Nanobody edits against a tail fiber assembly protein

The target was a tail fiber assembly protein from Pseudomonadota.

Target sequence: MPDDFDGEPGKARYDGSQWVPYADLGAAKANNQATRDTLLVVAALRIAPLQDASDLGTATDADVATLKAWKQYRVAVSRVDLSSTDIMWPIPPA

Starting nanobody, numbered sequentially along the chain: DVQLQESGGGLVQAGGSLRLSCAASGSIDSFLMVGWWRQAPGKEREFVARIFDSTPKELADSVKGRFTISIDSAENTLALQMNRLKPEDTAVYYCFAFRRNPYWGQGTQVTVSS

Modelled complex:
């Protein structure tokens, strides 16, 4: 079995006529992980100043509502099943 | 749906420069986050540079001082200027855009020879 993915043994499989790179499957999974990690960063950047305002006692009612919405979004993103073949990424708050 | 298309990749000698562009079918200024990621064979896709809303531009430590990210509103493109390229920069470079849904481009290959 040839090693045609990142140099690690077992990164190719035989489909009955040719060796097929295992990297195609790994690239799809890596893409989904990069997406989820990026959306978690977006949520964290939105949450941090709202959380600070809440902690300092200066949050408006709108700040509180927005903070709750972004926290709900972050939880939803963290729970996305990365092994799914048809991911429906959560929609961020307005 | 948003379509993203990278261009500008190629083969370059170490120490050289390349400029990548990402064309978007929607207004590039409308996204909450746009940026560049890269993926070398057998490695995870890694962050290179991003522009987030009203925050300063952020670059990965490995490319700070060598790469610059910018938006050209007139051309409706996201650009990555890559200077002092190293063999370690060899990868497929992907454009990313996000407002409601995440979108990835198809990638453009950058190969840096010693």
């Amino acid at each position: 079995m040839p090693d045609d993915f990142d140099g690690e043994p077992g990164k190719a499989r035989y489909d009955g006529s040719q060796w097929v790179p295992y990297a195609d499957l790994g690239a799809a999974k890596a893409n989904n992980q990069a997406t989820r990690d990026t959306l978690l960063v977006v949520a964290a950047l939105r949450i941090a100043p709202l959380q600070d305002a809440s902690d300092l006692g200066t949050a408006t009612d709108a700040d509180v509502a927005t903070l709750k919405a972004w926290k709900q979004y972050r939880v939803a993103v963290s729970r996305v099943d990365l092994s799914s073949t048809d991911i429906m990424w959560p929609i961020p708050p307005a | 749906d948003v379509q993203l298309q990278e261009s500008g990749g190629g083969l370059v000698q170490a120490g050289g420069s390349l400029r990548l562009s990402c064309a978007a079918s929607g207004s590039i200024d409308s996204f909450l986050m746009v940026g560049w990621w890269r993926q070398a064979p057998g490695k995870e896709r890694e962050f290179v540079a991003r522009i987030f809303d009203s925050t300063p531009k952020e670059l990965a430590d490995s490319v700070k001082g060598r790469f610059t990210i910018s938006i050209d509103s007139a051309e409706n493109t996201l650009a990555l200027q890559m200077n002092r390229l190293k063999p370690e920069d060899t990868a497929v470079y992907y454009c990313f855009a996000f407002r409601r849904n995440p979108y990835w481009g198809q990638g453009t290959q950058v190969t840096v020879s010693s």

All structures and effects on binding were predicted by computer, and none was measured.

Round 1. L32M raised predicted affinity over the starting design. In CDR1, Leu32 had rested against the target's Val42. With Met32 the nanobody shifted its pose, and the side chain met the target's Arg46 and Trp70 instead. Methionine is long, unbranched and flexible, which may have let it fit against the indole ring and the nonpolar stem of the arginine. This design became the reference.

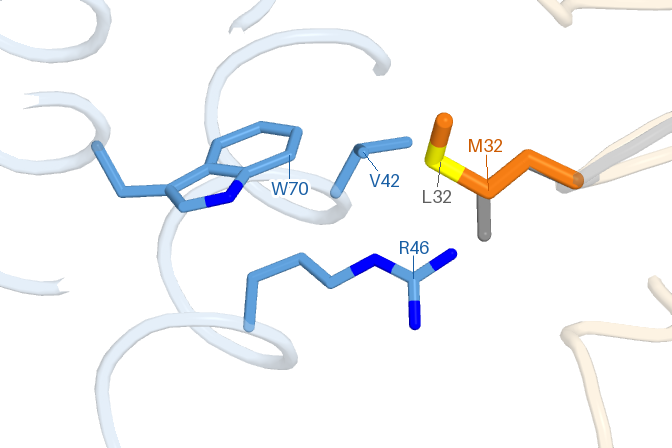
L32M near target Val42, Arg46 and Trp70, with the old binder laid onto the new pose; the old side chain is gray, the new one orange and the target's residues blue. These views use one predicted model apiece and draw its polar contacts as dashes; the text follows the consensus of the predictions, so the two can differ.

Round 2. With F52W, predicted affinity fell sharply. Phe52 in CDR2 had covered the target's Val42, Leu45 and Arg46, while Trp52 traded Arg46 for Val41. The pose moved, separating the binder's Met32 from Trp70, Met33 from Val42 and Arg100 from Ile91. The larger ring probably could not be accommodated without displacing the other loops. Phe52 was kept.

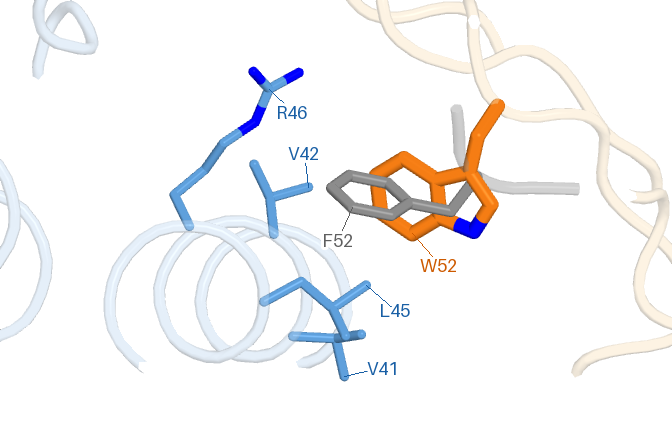
F52W with target Val41, Val42, Leu45 and Arg46.

Round 3. F96L lowered predicted affinity. At this CDR3 position, leucine touched the target's Thr38 just as phenylalanine had. Elsewhere the binder's Glu44 gained a hydrogen bond to Gln33 and its Arg50 a contact with Val41, but Trp37 left Thr38, Arg100 left Ile91 and Pro102 left Trp89. The phenyl ring may have supported the surrounding packing in a way leucine could not. The edit was dropped.

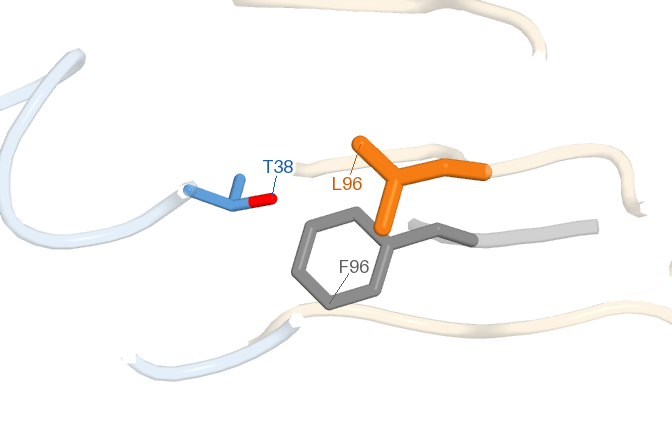
F96L beside target Thr38.

Round 4. Predicted affinity fell with F98I. Phe98 in CDR3 had spanned the target's Leu39, Val42 and Pro92, whereas Ile98 reached only Leu39. The pose shifted, and the binder's Met32 picked up Val42. Isoleucine branches close to the backbone and may have been the wrong shape to extend across this nonpolar patch. Phe98 stayed.

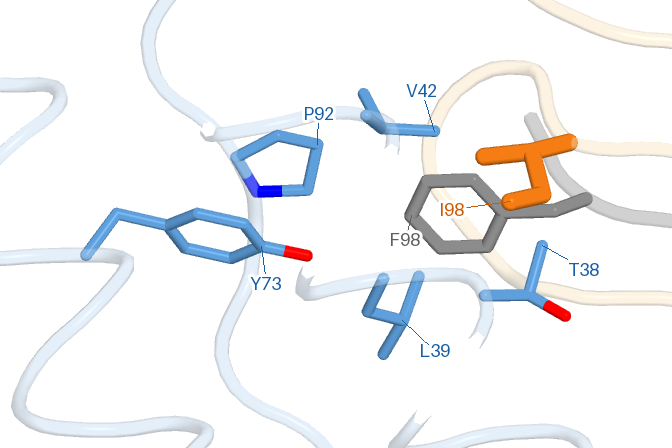
F98I among target Thr38, Leu39, Val42, Tyr73 and Pro92.

Round 5. M32F+R50K+F96Y+P102G caused a large fall in predicted affinity. No reliable pose emerged, so the new contacts could not be read. In the reference, Met32 lay against the target's Arg46 and Trp70, Arg50 grazed Val41, Phe96 met Thr38, and Pro102 sat against Thr35 and Trp89. The edits disturbed all three CDRs at once, and none could be singled out or was kept.

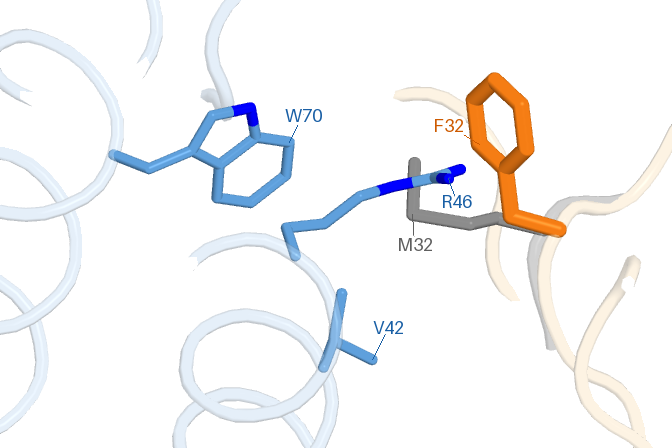
M32F near target Val42, Arg46 and Trp70, with the variant laid onto the earlier design's pose.

Round 6. D53W brought predicted affinity down. Asp53 in CDR2 had formed a salt bridge with the target's Arg46, and Trp53 found no lasting partner. The binder's Met32 also lost Arg46, and its Arg100 lost Ile91. The likely cost was giving up a charge pair for a bulky ring that offered nothing in return. Asp53 was retained.

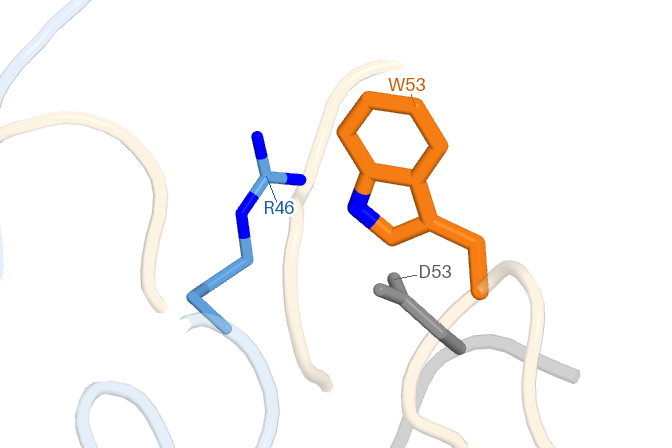
D53W beside target Arg46.

Round 7. Predicted affinity rose with M33L+S54K+N101L+Y103D. Leu33 in CDR1 kept methionine's contacts with the target's Thr38 and Val42. Position 54 in CDR2 and position 103 in CDR3 had no stable contact before or after. Asn101 in CDR3 had only brushed the target's Ile91, but Leu101 settled against it, and the binder's Met32 gained Pro92. Better nonpolar packing on this target loop was a plausible cause, though no edit was tested alone. All four entered the reference.

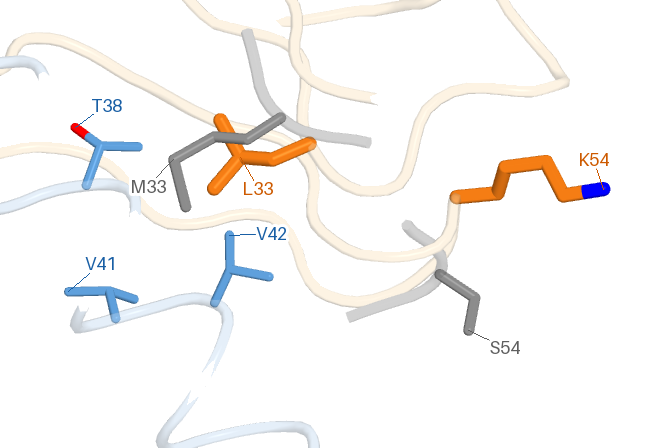
M33L and S54K, with target Thr38, Val41 and Val42.

Round 8. L33I lowered predicted affinity. Ile33 met the target's Thr38 and Val42, as Leu33 had, and the binder's Met32 added a contact with Val42. These contacts did not explain the fall. Branching next to the backbone may have fitted less well at a position that had accepted both methionine and leucine. Leu33 remained.

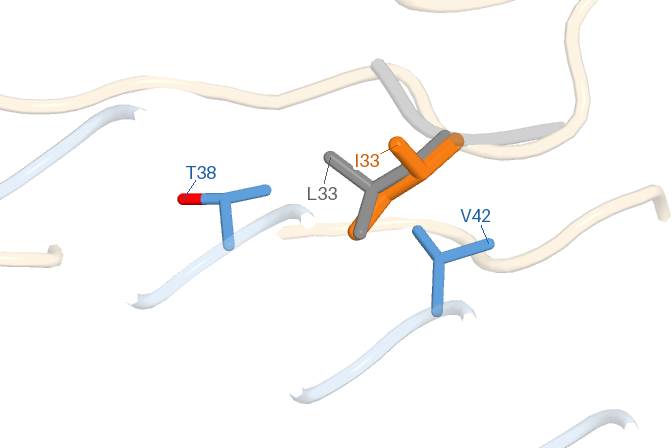
L33I with target Thr38 and Val42.

Round 9. F98Y left predicted affinity about the same. Tyr98 preserved the ring's contacts with the target's Leu39, Val42 and Pro92 and added a hydrogen bond to Tyr73, while the binder's Met32 gained Val42. A hydroxyl must give up water to bond within an interface, which may have cancelled the benefit. The reference kept Phe98.

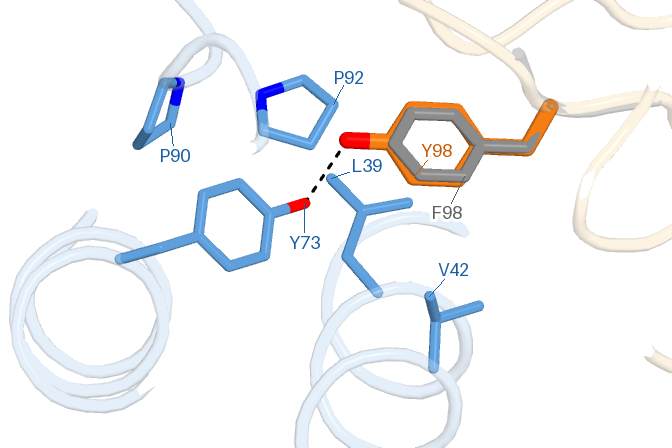
F98Y among target Leu39, Val42, Tyr73, Pro90 and Pro92, with the old binder laid onto the new pose.

Round 10. P102I sent predicted affinity down steeply. Pro102 in CDR3 had lain against the target's Thr35 and Trp89. Ile102 kept Thr35 but met Thr38 and Leu39 in place of Trp89. The binder's Leu33 and Trp37 both lost Thr38, and Met32 lost Pro92. Proline's compact ring restricts the backbone, and it may have held CDR3 in a shape that suited its neighbors. Pro102 was kept.

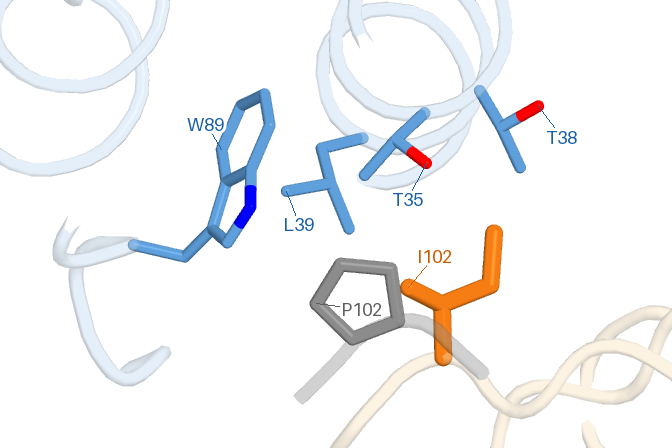
P102I with target Thr35, Thr38, Leu39 and Trp89.

Round 11. A large drop in predicted affinity followed L33Y+F52L+F98G+P102V. Tyr33 added the target's Leu39 to Thr38 and Val42. Leu52 kept Leu45 and gained Val41 but lost Val42 and Arg46. Gly98, with no side chain, held no contact, and Val102 exchanged Trp89 for Leu39. The binder's Arg45 gained Ala30, but its Met32 came away from Arg46, Trp70 and Pro92. Removing three rings probably stripped out too much packing, although the edits could not be separated. None was carried forward.

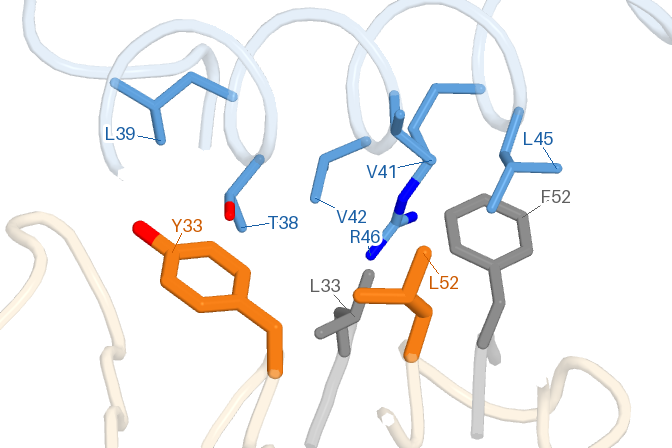
F52L and L33Y with target Thr38, Leu39, Val41, Val42, Leu45 and Arg46.

Round 12. Predicted affinity was essentially unchanged by F98L. Leu98 held the target's Leu39 and Val42 but not Pro92. The binder's Met32 also lost Arg46 and its Arg100 lost Ile91, with no clear penalty. An aromatic ring therefore seemed optional here. Leucine, phenylalanine and tyrosine all reached Val42 while isoleucine had not, suggesting that this reach mattered more. Phe98 stayed in the reference.

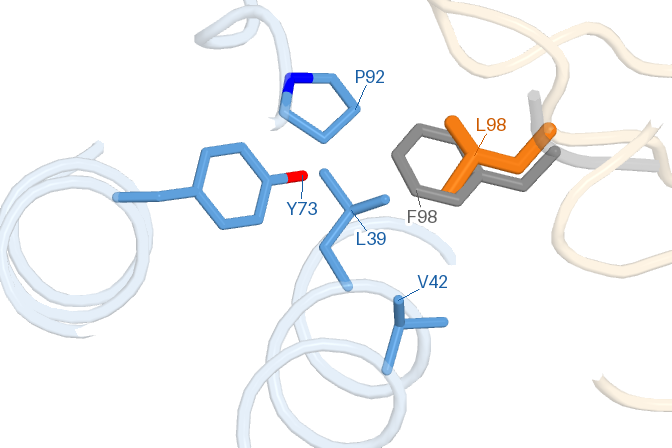
F98L among target Leu39, Val42, Tyr73 and Pro92.

Round 13. P56L raised predicted affinity. Pro56 in CDR2 had made no persistent contact, whereas Leu56 lay against the target's Leu45, a residue also touched by the binder's Phe52. No other contact changed. The longer nonpolar side chain probably extended the hydrophobic interface without disturbing it, though releasing proline's backbone constraint may also have helped. This design became the reference.

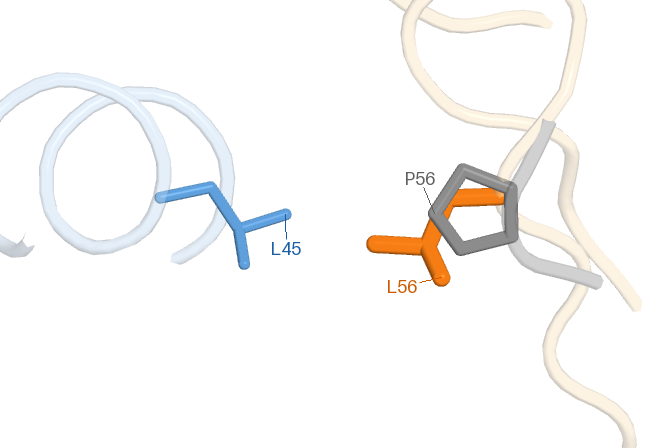
P56L beside target Leu45.

Round 14. With F96Y, predicted affinity fell a long way. Tyr96 still touched the target's Thr38, but the binder's Trp37 moved from Thr38 to Ala34. Its Arg50 gained Val41, while Met32 lost Pro92 and Leu101 lost Ile91. The added hydroxyl may have crowded a snug site without finding a partner. Leucine here had also pulled Trp37 off Thr38, suggesting a close fit for phenylalanine, which was retained.

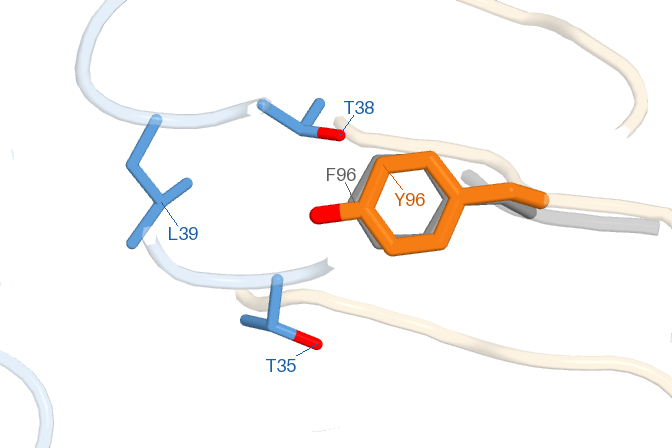
F96Y with target Thr35, Thr38 and Leu39.

Round 15. P102Q produced a steep fall in predicted affinity. Gln102 touched the same target residues as proline, Thr35 and Trp89. Even so, the binder's Met32 lost Pro92 and Leu101 lost Ile91, while Arg50 gained Val41. Both a polar and a nonpolar replacement had now proved costly, which pointed to proline's shape and rigidity more than to its partners. The edit was discarded.

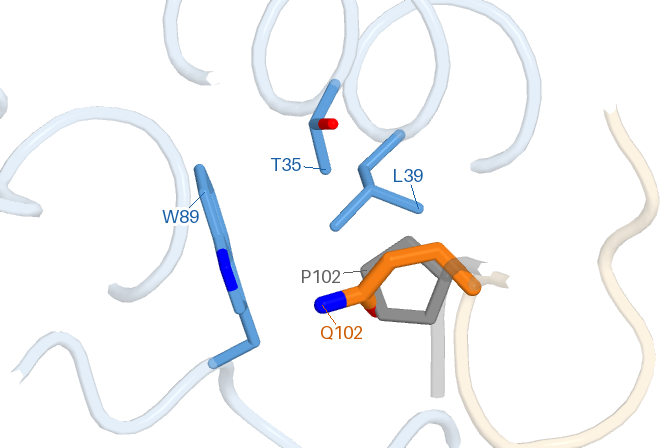
P102Q with target Thr35, Leu39 and Trp89.

Round 16. Predicted affinity fell heavily with F52Y+L56I+F98T+P102D, and the complex could not be modelled with confidence. In the reference, Phe52 and Leu56 shared the target's Leu45, Phe98 covered Leu39, Val42 and Pro92, and Pro102 met Thr35 and Trp89. Three edits brought polar groups to largely nonpolar contacts. Losing Pro102 might have been enough, given rounds 10 and 15, but this was not isolated. The reference stood.

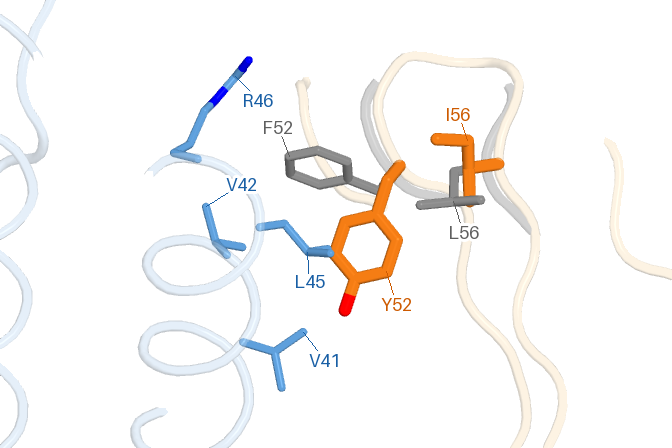
F52Y and L56I near target Val41, Val42, Leu45 and Arg46, with the variant laid onto the earlier design's pose.

Round 17. L33I, tried now with Leu56 present, lowered predicted affinity as it had in round 8. Isoleucine and leucine both contacted the target's Thr38 and Val42, and nothing changed elsewhere. The contacts again gave no explanation, but the repeat supported a preference for leucine's shape. Leu33 was kept.

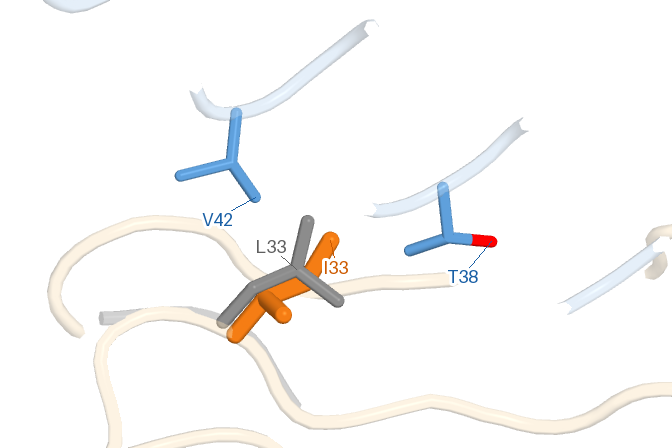
L33I beside target Thr38 and Val42.

Round 18. F52Y+F96H+F98M+L101I lowered predicted affinity greatly. The pose shifted, and Tyr52 held only the target's Leu45, losing Val42 and Arg46. His96 kept Thr38 and added a hydrogen bond to it, Met98 preserved Leu39, Val42 and Pro92, and Ile101 left Ile91 for Leu25. The binder's Met32 traded Trp70 and Pro92 for Val42, Trp37 moved from Thr38 to Ala34, and Arg50 gained Val41. The new hydrogen bond apparently could not offset the rearranged packing, though no single edit could be blamed. None was kept.

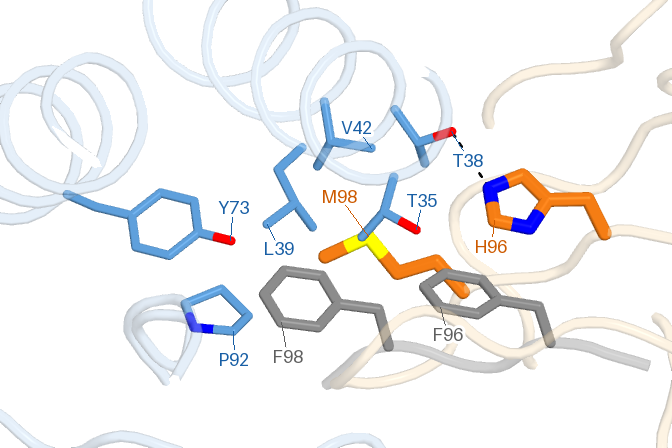
F98M and F96H with target Thr35, Thr38, Leu39, Val42, Tyr73 and Pro92.

The best design overall came from round 13 and carried L32M+M33L+S54K+P56L+N101L+Y103D. Its predicted affinity was far above that of the starting nanobody, and its interface was modelled with moderate confidence.

Final sequence: DVQLQESGGGLVQAGGSLRLSCAASGSIDSFMLVGWWRQAPGKEREFVARIFDKTLKELADSVKGRFTISIDSAENTLALQMNRLKPEDTAVYYCFAFRRLPDWGQGTQVTVSS

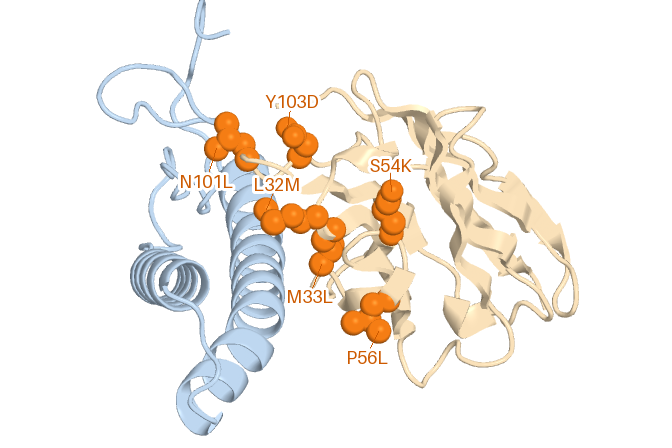
The whole final complex, with the target pale blue, the binder pale orange and the side chains that differ from the start shown as orange spheres.

The predictions favored a binder that covered the target's largely nonpolar helical surface around Thr38, Leu39, Val42 and Leu45 and reached the loop from Trp89 to Pro92. On the binder, they favored phenylalanine at 52 and 96, proline at 102, and leucine over isoleucine at 33. Position 98 accepted phenylalanine, tyrosine or leucine, all of which reached both Leu39 and Val42. Flexible Met32 against Arg46 and Trp70 and nonpolar Leu56 against Leu45 each raised predicted affinity. Leu101 against Ile91 was favored only as part of a group.

Among polar contacts, the predictions favored keeping the binder's Asp53 paired with the target's Arg46. The framework residues Arg45 and Trp104 hydrogen-bonded to the target's Asn31, Trp104 also to Thr35, and Trp37 rested on Thr38, but none of the three was edited.

The edits to avoid, by these predictions, were tryptophan at 52 or 53, leucine or tyrosine at 96, isoleucine at 33 or 98, and replacement of Pro102. Extra hydrogen bonds came with no predicted gain, and the modelled improvements came with added nonpolar contact that left these sensitive positions intact.